A binder to this site had to cover a mostly helical surface rich in alanine and proline, which offer little relief, while accommodating the aspartates scattered among them. The target was a DUF86 domain-containing protein from Micrococcales, and the binder was a 121-residue nanobody.

Target sequence: MSTAEREARIDANLAAIELHLQECVSVAARGEDAFFGSDFVYRYAAYAALIQVGNAVKDLPDEYRAAHPDVRWRALSRTRDKVGHSYGNTIDWRIIWVAVVNDIPDDLAAVTAIRAGRG

Starting nanobody: QVQLQESGGGLVQPGGSLRLSCAASGFTFVHSLDYWVRQAPEKGLEWVSTIKQRDGRTYYADSVKGRFTVSRDNAKNTLYLQMNSLKPEDAAQYYCAKVVIDYDGDVNDYRGQGTQVTVSS

In silico complex, binder last:
């Protein structure tokens, strides 16, 4: 794989991570009552976004992640592992809510900074 | 409205020190992250250092770790980069930058005009 092809694939994965982190932050911005309310769409939007983030993080080269310690790469990929392949009623929506409010904004900001520096 | 203004660049000998400043104004946010990037002639932007708003933790590129220190003065809304033991390879235009997340959850990245650091014998 050429250097240009490798950088383009890193850019594509970073773009996917930023997009889906933004979706999580947007859900959190609507508030806790909306998230736990009767409209299930917000909970499942955050859930699906976290799965996509984890997938894209795992597609980044290990050395690339090591060069950017300001992003919680392992935490992002492990969140997907906890919820991404569970069947039935094992989703803990409180864990997801805590993540999108307390942790994901830091991750979004760091990935946005990385992408701004690559452009 | 929003503004980032770098200062403190100049000419320094190898092994010397320099302190960059970045004054910020007009920002409104729930969350922010401040960082420094640099660009040498005919090269892309290189991440240098980050300081996170929530807990004040700092991070450095391997090429500058141990020599550079990032900090903030919250009262002056100013970001600093203390650069010690400067090398010719540190010569670059240095930019301060800020990612903000506003109360609607929107994310925006801002970068100043830059300040030149030159290292020559």
């Amino acid at each position: 794989m050429s250097t240009a092809e490798r950088e383009a694939r890193i850019d594509a994965n970073l773009a996917a991570i930023e997009l889906h982190l933004q979706e999580c932050v947007s859900v959190a911005a609507r508030g806790e009552d909306a998230f736990f309310g009767s409209d299930f769409v917000y909970r499942y939007a955050a859930y699906a976004a976290l799965i996509q983030v984890g997938n894209a993080v795992k597609d980044l080269p290990d050395e690339y992640r090591a060069a950017h310690p300001d992003v919680r790469w392992r935490a992002l990929s492990r969140t997907r592992d906890k919820v991404g392949h569970s069947y039935g009623n094992t989703i803990d929506w409180r864990i997801i809510w805590v993540a999108v409010v307390n942790d994901i904004p830091d991750d979004l900001a760091a990935v946005t900074a990385i992408r701004a520096g690559r452009g | 409205q929003v503004q980032l203004q770098e200062s403190g660049g100049g000419l320094v000998q190898p092994g010397g020190s320099l302190r960059l400043s970045c004054a910020a104004s007009g920002f409104t946010f729930v969350h922010s992250l401040d960082y420094w990037v640099r660009q040498a002639p005919e090269k892309g932007l290189e991440w240098v250092s980050t300081i996170k708003q929530r807990d004040g933790r700092t991070y450095y590129a391997d090429s500058v770790k141990g020599r550079f220190t990032v900090s903030r003065d919250n009262a002056k809304n100013t970001l600093y980069l203390q650069m010690n033991s400067l090398k010719p390879e540190d010569a670059a235009q240095y930019y301060c930058a800020k990612v903000v997340i506003d109360y609607d959850g929107d994310v925006n990245d801002y970068r100043g005009q830059g300040t030149q650091v030159t290292v020559s014998s």

All structures and outcomes were computed, and none was confirmed by experiment. Residues were numbered sequentially along each chain, not by an antibody scheme. Each mutant was built on and compared with the working design, meaning the best design up to that point.

H31N/Y103R/D109N changed binder His31 in CDR1, which lay against target Pro105 and hydrogen-bonded to target Asp106, and CDR3 residues Tyr103 and Asp109, which grazed target Ala29 and rested on Ala116, respectively. The mutant was predicted to be strongly affinity-lowering. It could not be placed reliably on the target, so no single mutation could be blamed.

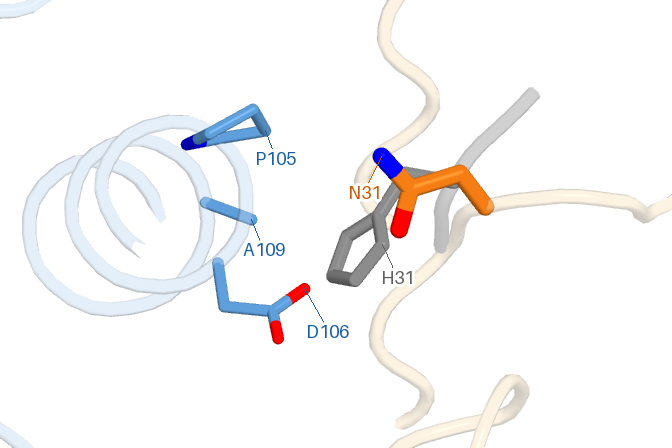
H31N near target Pro105, Asp106 and Ala109, with the old side chain gray, the new one orange and target residues blue. Here and below, any dashes link polar atoms that lie close in one sampled model; some don't hold up in repeat predictions, and the text doesn't count them.

L33F replaced the CDR1 leucine that sat on target Ala109 and Ala110. Against the working design, the computed outcome was sharply negative for binding. No dependable binding mode emerged, perhaps because a rigid ring could not fit so close to the helix.

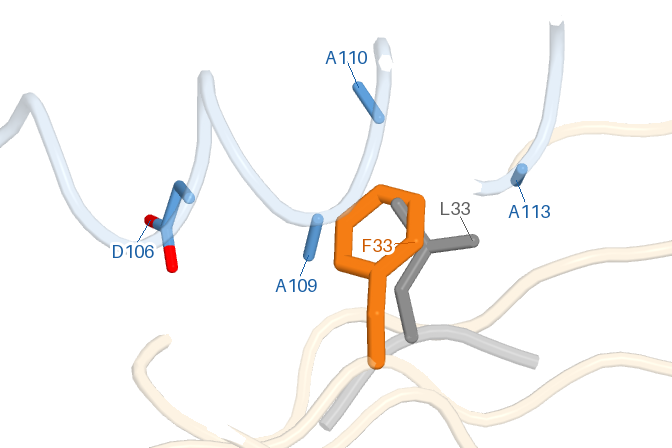
L33F beside target Asp106, Ala109, Ala110 and Ala113.

V99Y/D106Q/V107W altered CDR3, where Val99 covered target Ala109, Thr112 and Ala113, Asp106 brushed target Gln22, and Val107 met target Leu108 and Thr112. The mutant showed much poorer predicted binding. Its placement was uncertain; crowding by the two aromatics was plausible, although neither was tested alone.

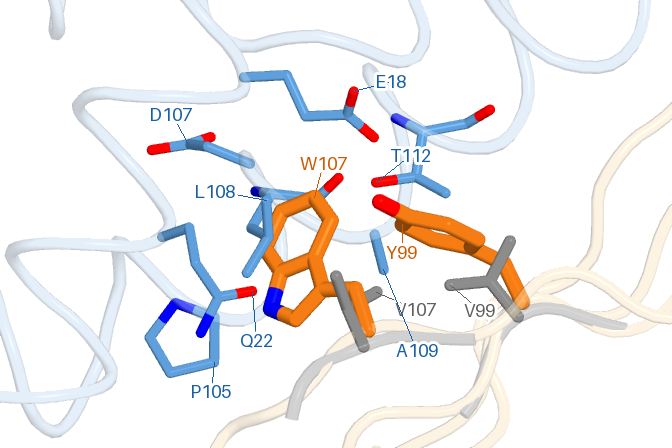
V107W and V99Y laid onto the earlier pose, with target Glu18, Gln22, Pro105, Asp107, Leu108, Ala109 and Thr112.

D109N alone converted the CDR3 carboxylate resting on target Ala116 to an amide. Judged against the working design, it conferred greatly improved predicted binding and was carried forward. Binder Asn109 kept the contact, while binder Thr50 gained packing on target Asp70 and binder Arg54 gained a salt bridge to target Asp103. Shedding negative charge without adding bulk probably suited this acidic site. The earlier loss with H31N/Y103R/D109N therefore pointed to one or both of its other mutations.

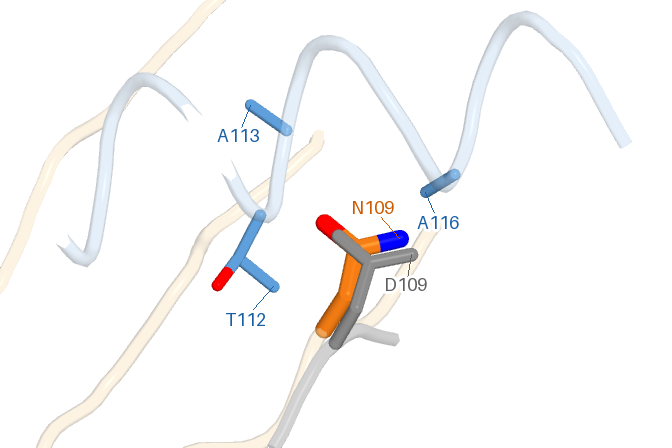
D109N beside target Thr112, Ala113 and Ala116.

D104G removed a CDR3 side chain that only skimmed target Ala29. The modelled effect was highly unfavorable for binding. The complex became ill-defined, which so faint a contact did not explain; glycine may have loosened the loop.

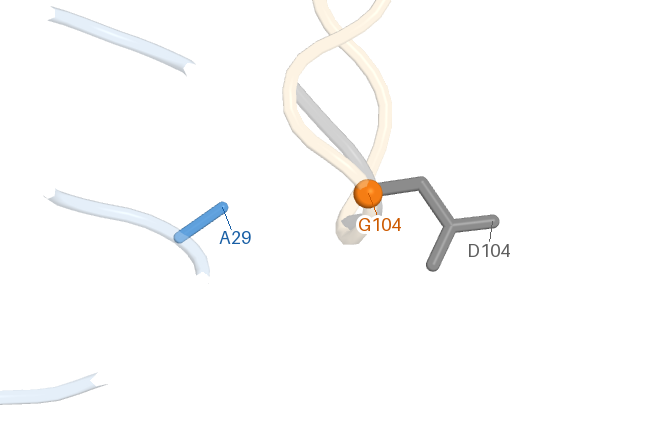
D104G near target Ala29.

L33G/Y35F/Y59A trimmed binder Leu33, on target Ala109 and Ala110, binder Tyr35, on target Ala113, and CDR2 Tyr59, on target Pro69 and Asp70. Once these mutations were introduced, the predicted interaction weakened severely. No trustworthy arrangement remained, possibly because nonpolar surface was lost over both helix and loop.

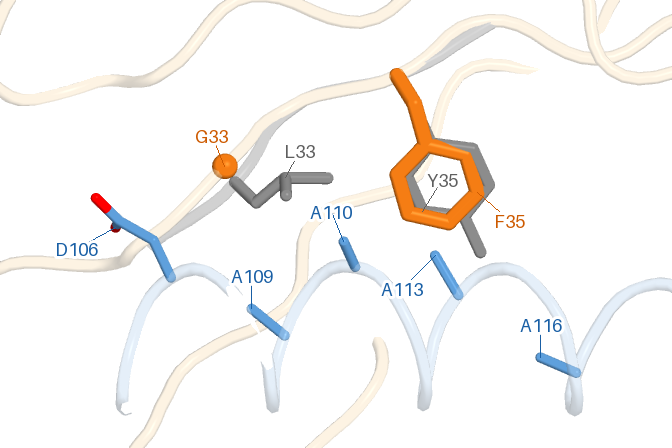
Y35F and L33G laid onto the earlier pose, with target Asp106, Ala109, Ala110, Ala113 and Ala116.

H31R/Y103R/N109L replaced binder residues that lay on target Pro105, grazed Ala29 and rested on Ala116, respectively. The prediction classed this mutant as strongly affinity-lowering. Without a reliable complex, the effects of the arginines and the leucine could not be separated.

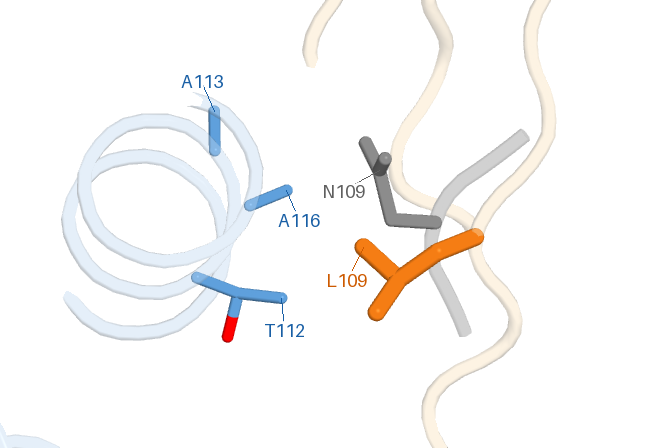
N109L laid onto the earlier pose, with target Thr112, Ala113 and Ala116.

D55N neutralized a CDR2 aspartate that had no persistent contact with the target. Relative to the working design, the computed outcome was negative for binding. The asparagine made no lasting contact either, so the contacts left the decline unexplained.

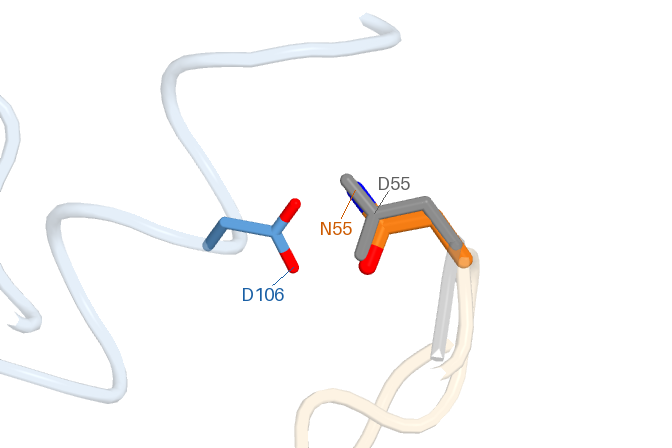
D55N with target Asp106.

N109W put an indole in place of the CDR3 amide on target Ala116. This mutant showed far poorer modelled binding. It found no convincing position on the target, suggesting that an uncharged side chain was not enough here and that size or polarity also mattered.

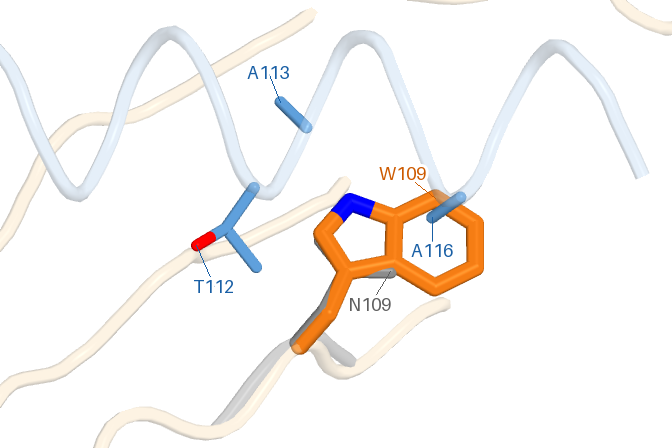
N109W beside target Thr112, Ala113 and Ala116.

H31R/D104G/N109L changed the binder residues on target Pro105, at the edge of Ala29 and on Ala116. Judged against the working design, it conferred greatly diminished predicted binding. Its contacts could not be assigned. D104G had been damaging alone and might have sufficed.

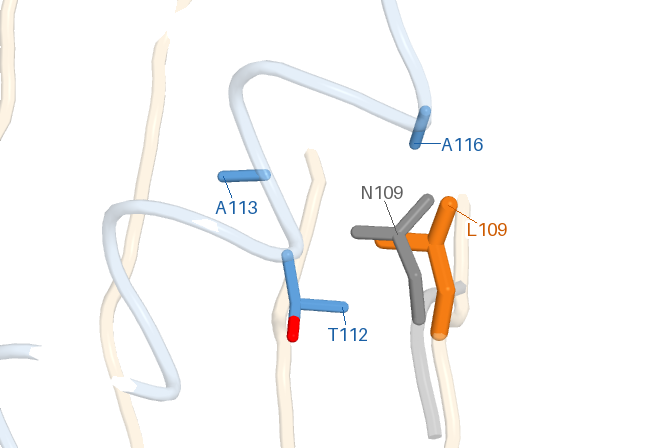
N109L superposed on the earlier pose, with target Thr112, Ala113 and Ala116.

R54T shortened the CDR2 arginine that formed salt bridges with target Asp103 and Asp106 and a hydrogen bond to the backbone of target Asn102. The predicted effect was very unfavorable for binding. Threonine touched and hydrogen-bonded to target Asp106, but the arginine's bonds were gone, and binder Lys52 no longer lay against that aspartate. This acidic patch appeared to need a long, positively charged partner.

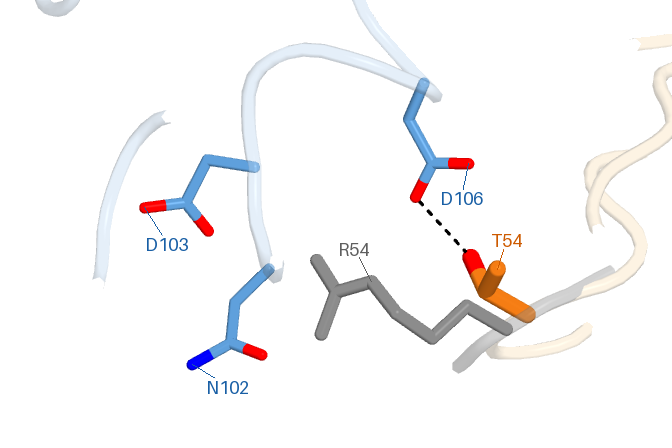
R54T beside target Asn102, Asp103 and Asp106.

Y35V/T50Y/Y103A altered binder Tyr35, on target Ala113, CDR2 Thr50, which touched and hydrogen-bonded to target Asp70, and binder Tyr103, at the fringe of target Ala29. With these in place, the modelled interaction weakened greatly. The binding geometry was unresolved; lost cover on the helix and crowding at the target loop were both possible causes.

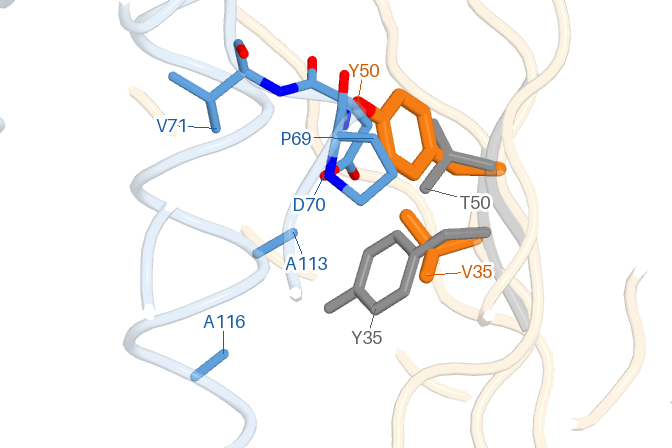
T50Y and Y35V laid onto the earlier pose, with target Pro69, Asp70, Val71, Ala113 and Ala116.

H31Y enlarged the CDR1 ring lying on target Pro105. It was predicted to be markedly affinity-lowering. Tyrosine still met the proline, but the salt bridge from binder Arg54 to target Asp103 disappeared, suggesting that the larger ring shifted how the neighboring loop sat.

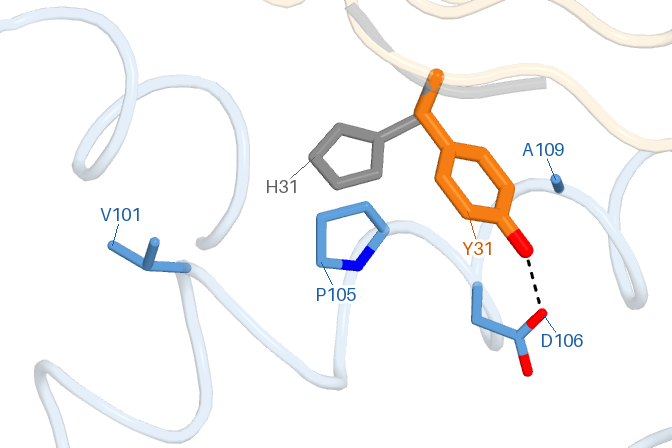
H31Y with target Val101, Pro105, Asp106 and Ala109.

L33I exchanged the CDR1 leucine on target Ala109 and Ala110 for its isomer. Compared with the working design, the computed outcome was strongly negative for binding. Isoleucine reached both alanines, yet binder Arg54 again lost its bridge to target Asp103. Together with L33F, this implied that leucine's shape mattered beyond its hydrophobicity.

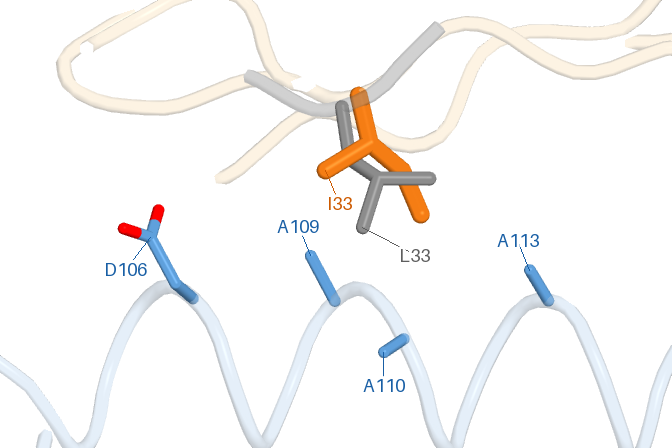
L33I beside target Asp106, Ala109, Ala110 and Ala113.

Y35W/R54H/V99F enlarged binder Tyr35 and Val99, which together covered target Ala109, Thr112 and Ala113, and replaced the arginine bonded to target Asn102, Asp103 and Asp106. The mutant showed much poorer computed binding. No credible complex formed. Added bulk and lost charge could each have contributed, the latter in keeping with R54T.

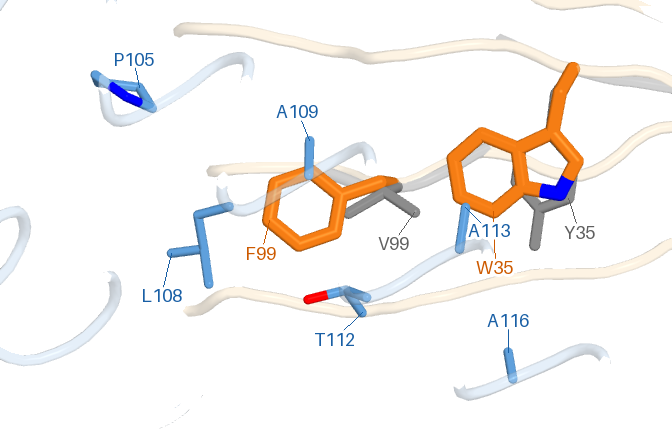
V99F and Y35W laid onto the earlier pose, with target Pro105, Leu108, Ala109, Thr112, Ala113 and Ala116.

F29Y/D55N/D106Q changed one residue in each CDR, none in sustained contact with the target in the working design. Judged against that design, it conferred improved predicted binding, and all three mutations were carried forward. The new residues also lacked stable contacts, leaving no direct explanation. D55N alone had been detrimental, so the gain presumably came from one or both of the others, or from the combination.

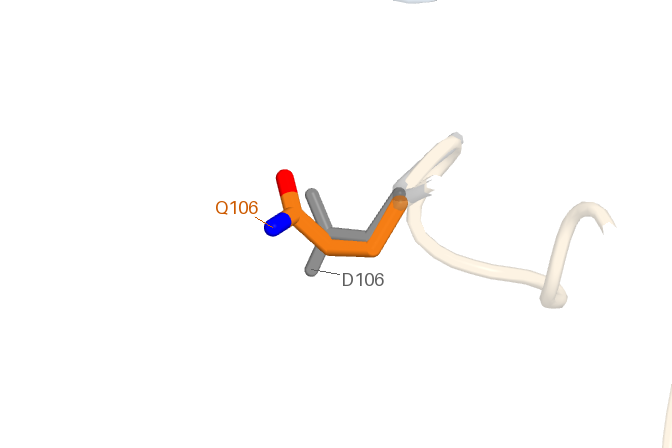
D106Q, with no target residue close enough to be drawn.

H31W/K52Q/Y103W replaced binder His31, on target Pro105, CDR2 Lys52, which hydrogen-bonded to the backbone of target Asp70 and lay against target Asp106, and binder Tyr103, which brushed target Ala29. The computed effect was highly unfavorable for binding. The nanobody's position became uncertain, and either the bulky indoles or the missing lysine might have been responsible.

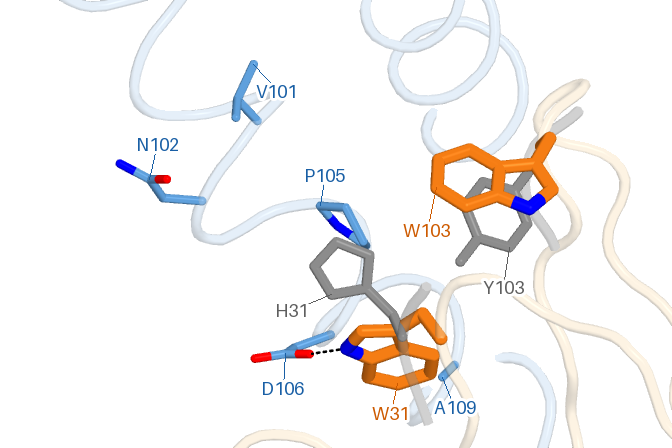
H31W and Y103W with target Val101, Asn102, Pro105, Asp106 and Ala109.

V99I/Y103M/N109Y changed the CDR3 valine over target Ala109, Thr112 and Ala113, the tyrosine skimming target Ala29 and the asparagine on target Ala116. Once they were introduced, the predicted interaction weakened sharply. No reliable placement was found. An aromatic at binder position 109 recalled N109W, although its share was not isolated.

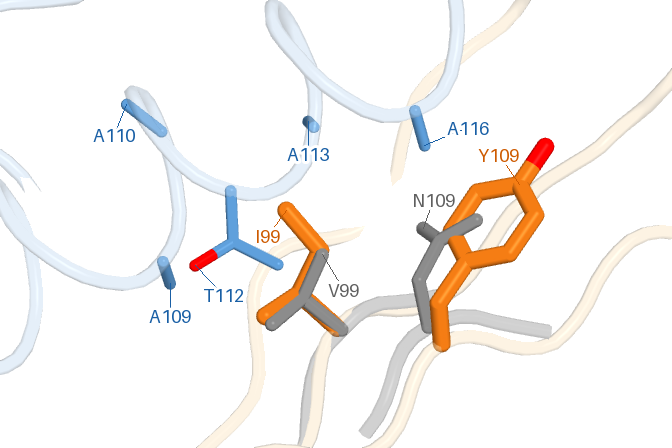
V99I and N109Y laid onto the earlier pose, with target Ala109, Ala110, Thr112, Ala113 and Ala116.

Y59I substituted a branched aliphatic chain for the CDR2 ring on target Pro69 and Asp70. It was modelled as strongly affinity-lowering. Isoleucine touched both residues, but binder Thr50 lost its packing and hydrogen bond with target Asp70, and binder Lys52 lost its bond to that residue's backbone. The tyrosine probably helped hold this loop against its polar partners.

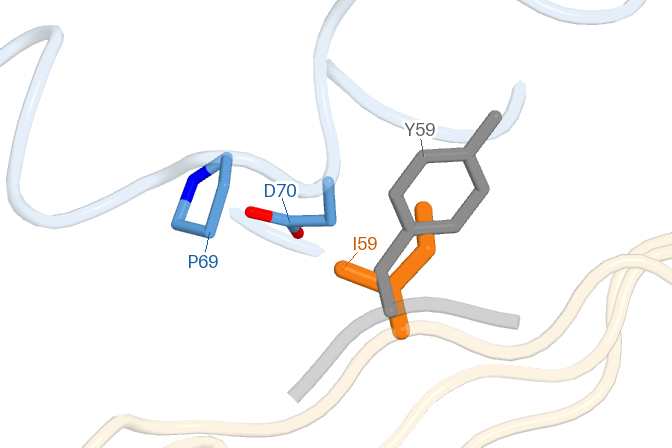
Y59I beside target Pro69 and Asp70.

The best design overall was F29Y/D55N/D106Q/D109N, which had a confidently modelled interface and far better predicted binding than the starting nanobody.

Final sequence: QVQLQESGGGLVQPGGSLRLSCAASGFTYVHSLDYWVRQAPEKGLEWVSTIKQRNGRTYYADSVKGRFTVSRDNAKNTLYLQMNSLKPEDAAQYYCAKVVIDYDGQVNNYRGQGTQVTVSS

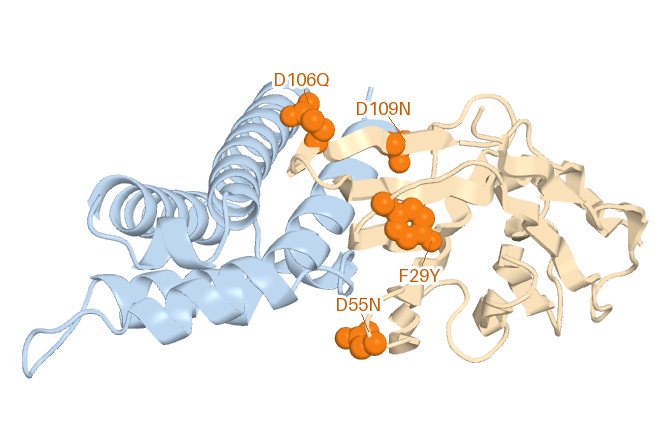
The whole final complex, with the target pale blue, the binder pale orange and side chains that differ from the start as orange spheres.

The predictions favored a close fit along the target helix from Pro105 to Ala116, supplied by binder His31, Leu33, Tyr35, Val99, Ile101 and Val107, with a small, neutral amide at binder position 109. They also favored polar partners for the aspartates: binder Arg54 for target Asp103 and Asp106, and binder Thr50 and Lys52 for target Asp70, beside the aromatic rings of binder Trp47 and Tyr59. Binder Leu45 on target Gly117 and a backbone hydrogen bond from binder Gly105 to target Gln22 completed the interface. Single mutations supported the preferences at binder positions 31, 33, 54, 59 and 109, whereas the others rested on combined mutants or modelled contacts alone.

The predictions disfavored larger or differently branched side chains against the helix, a carboxylate at binder position 109, loss of the binder's Arg54 or Tyr59, and glycine in place of its Asp104. Keeping a local contact was no guarantee, since several substitutions did so while polar bonds elsewhere were lost.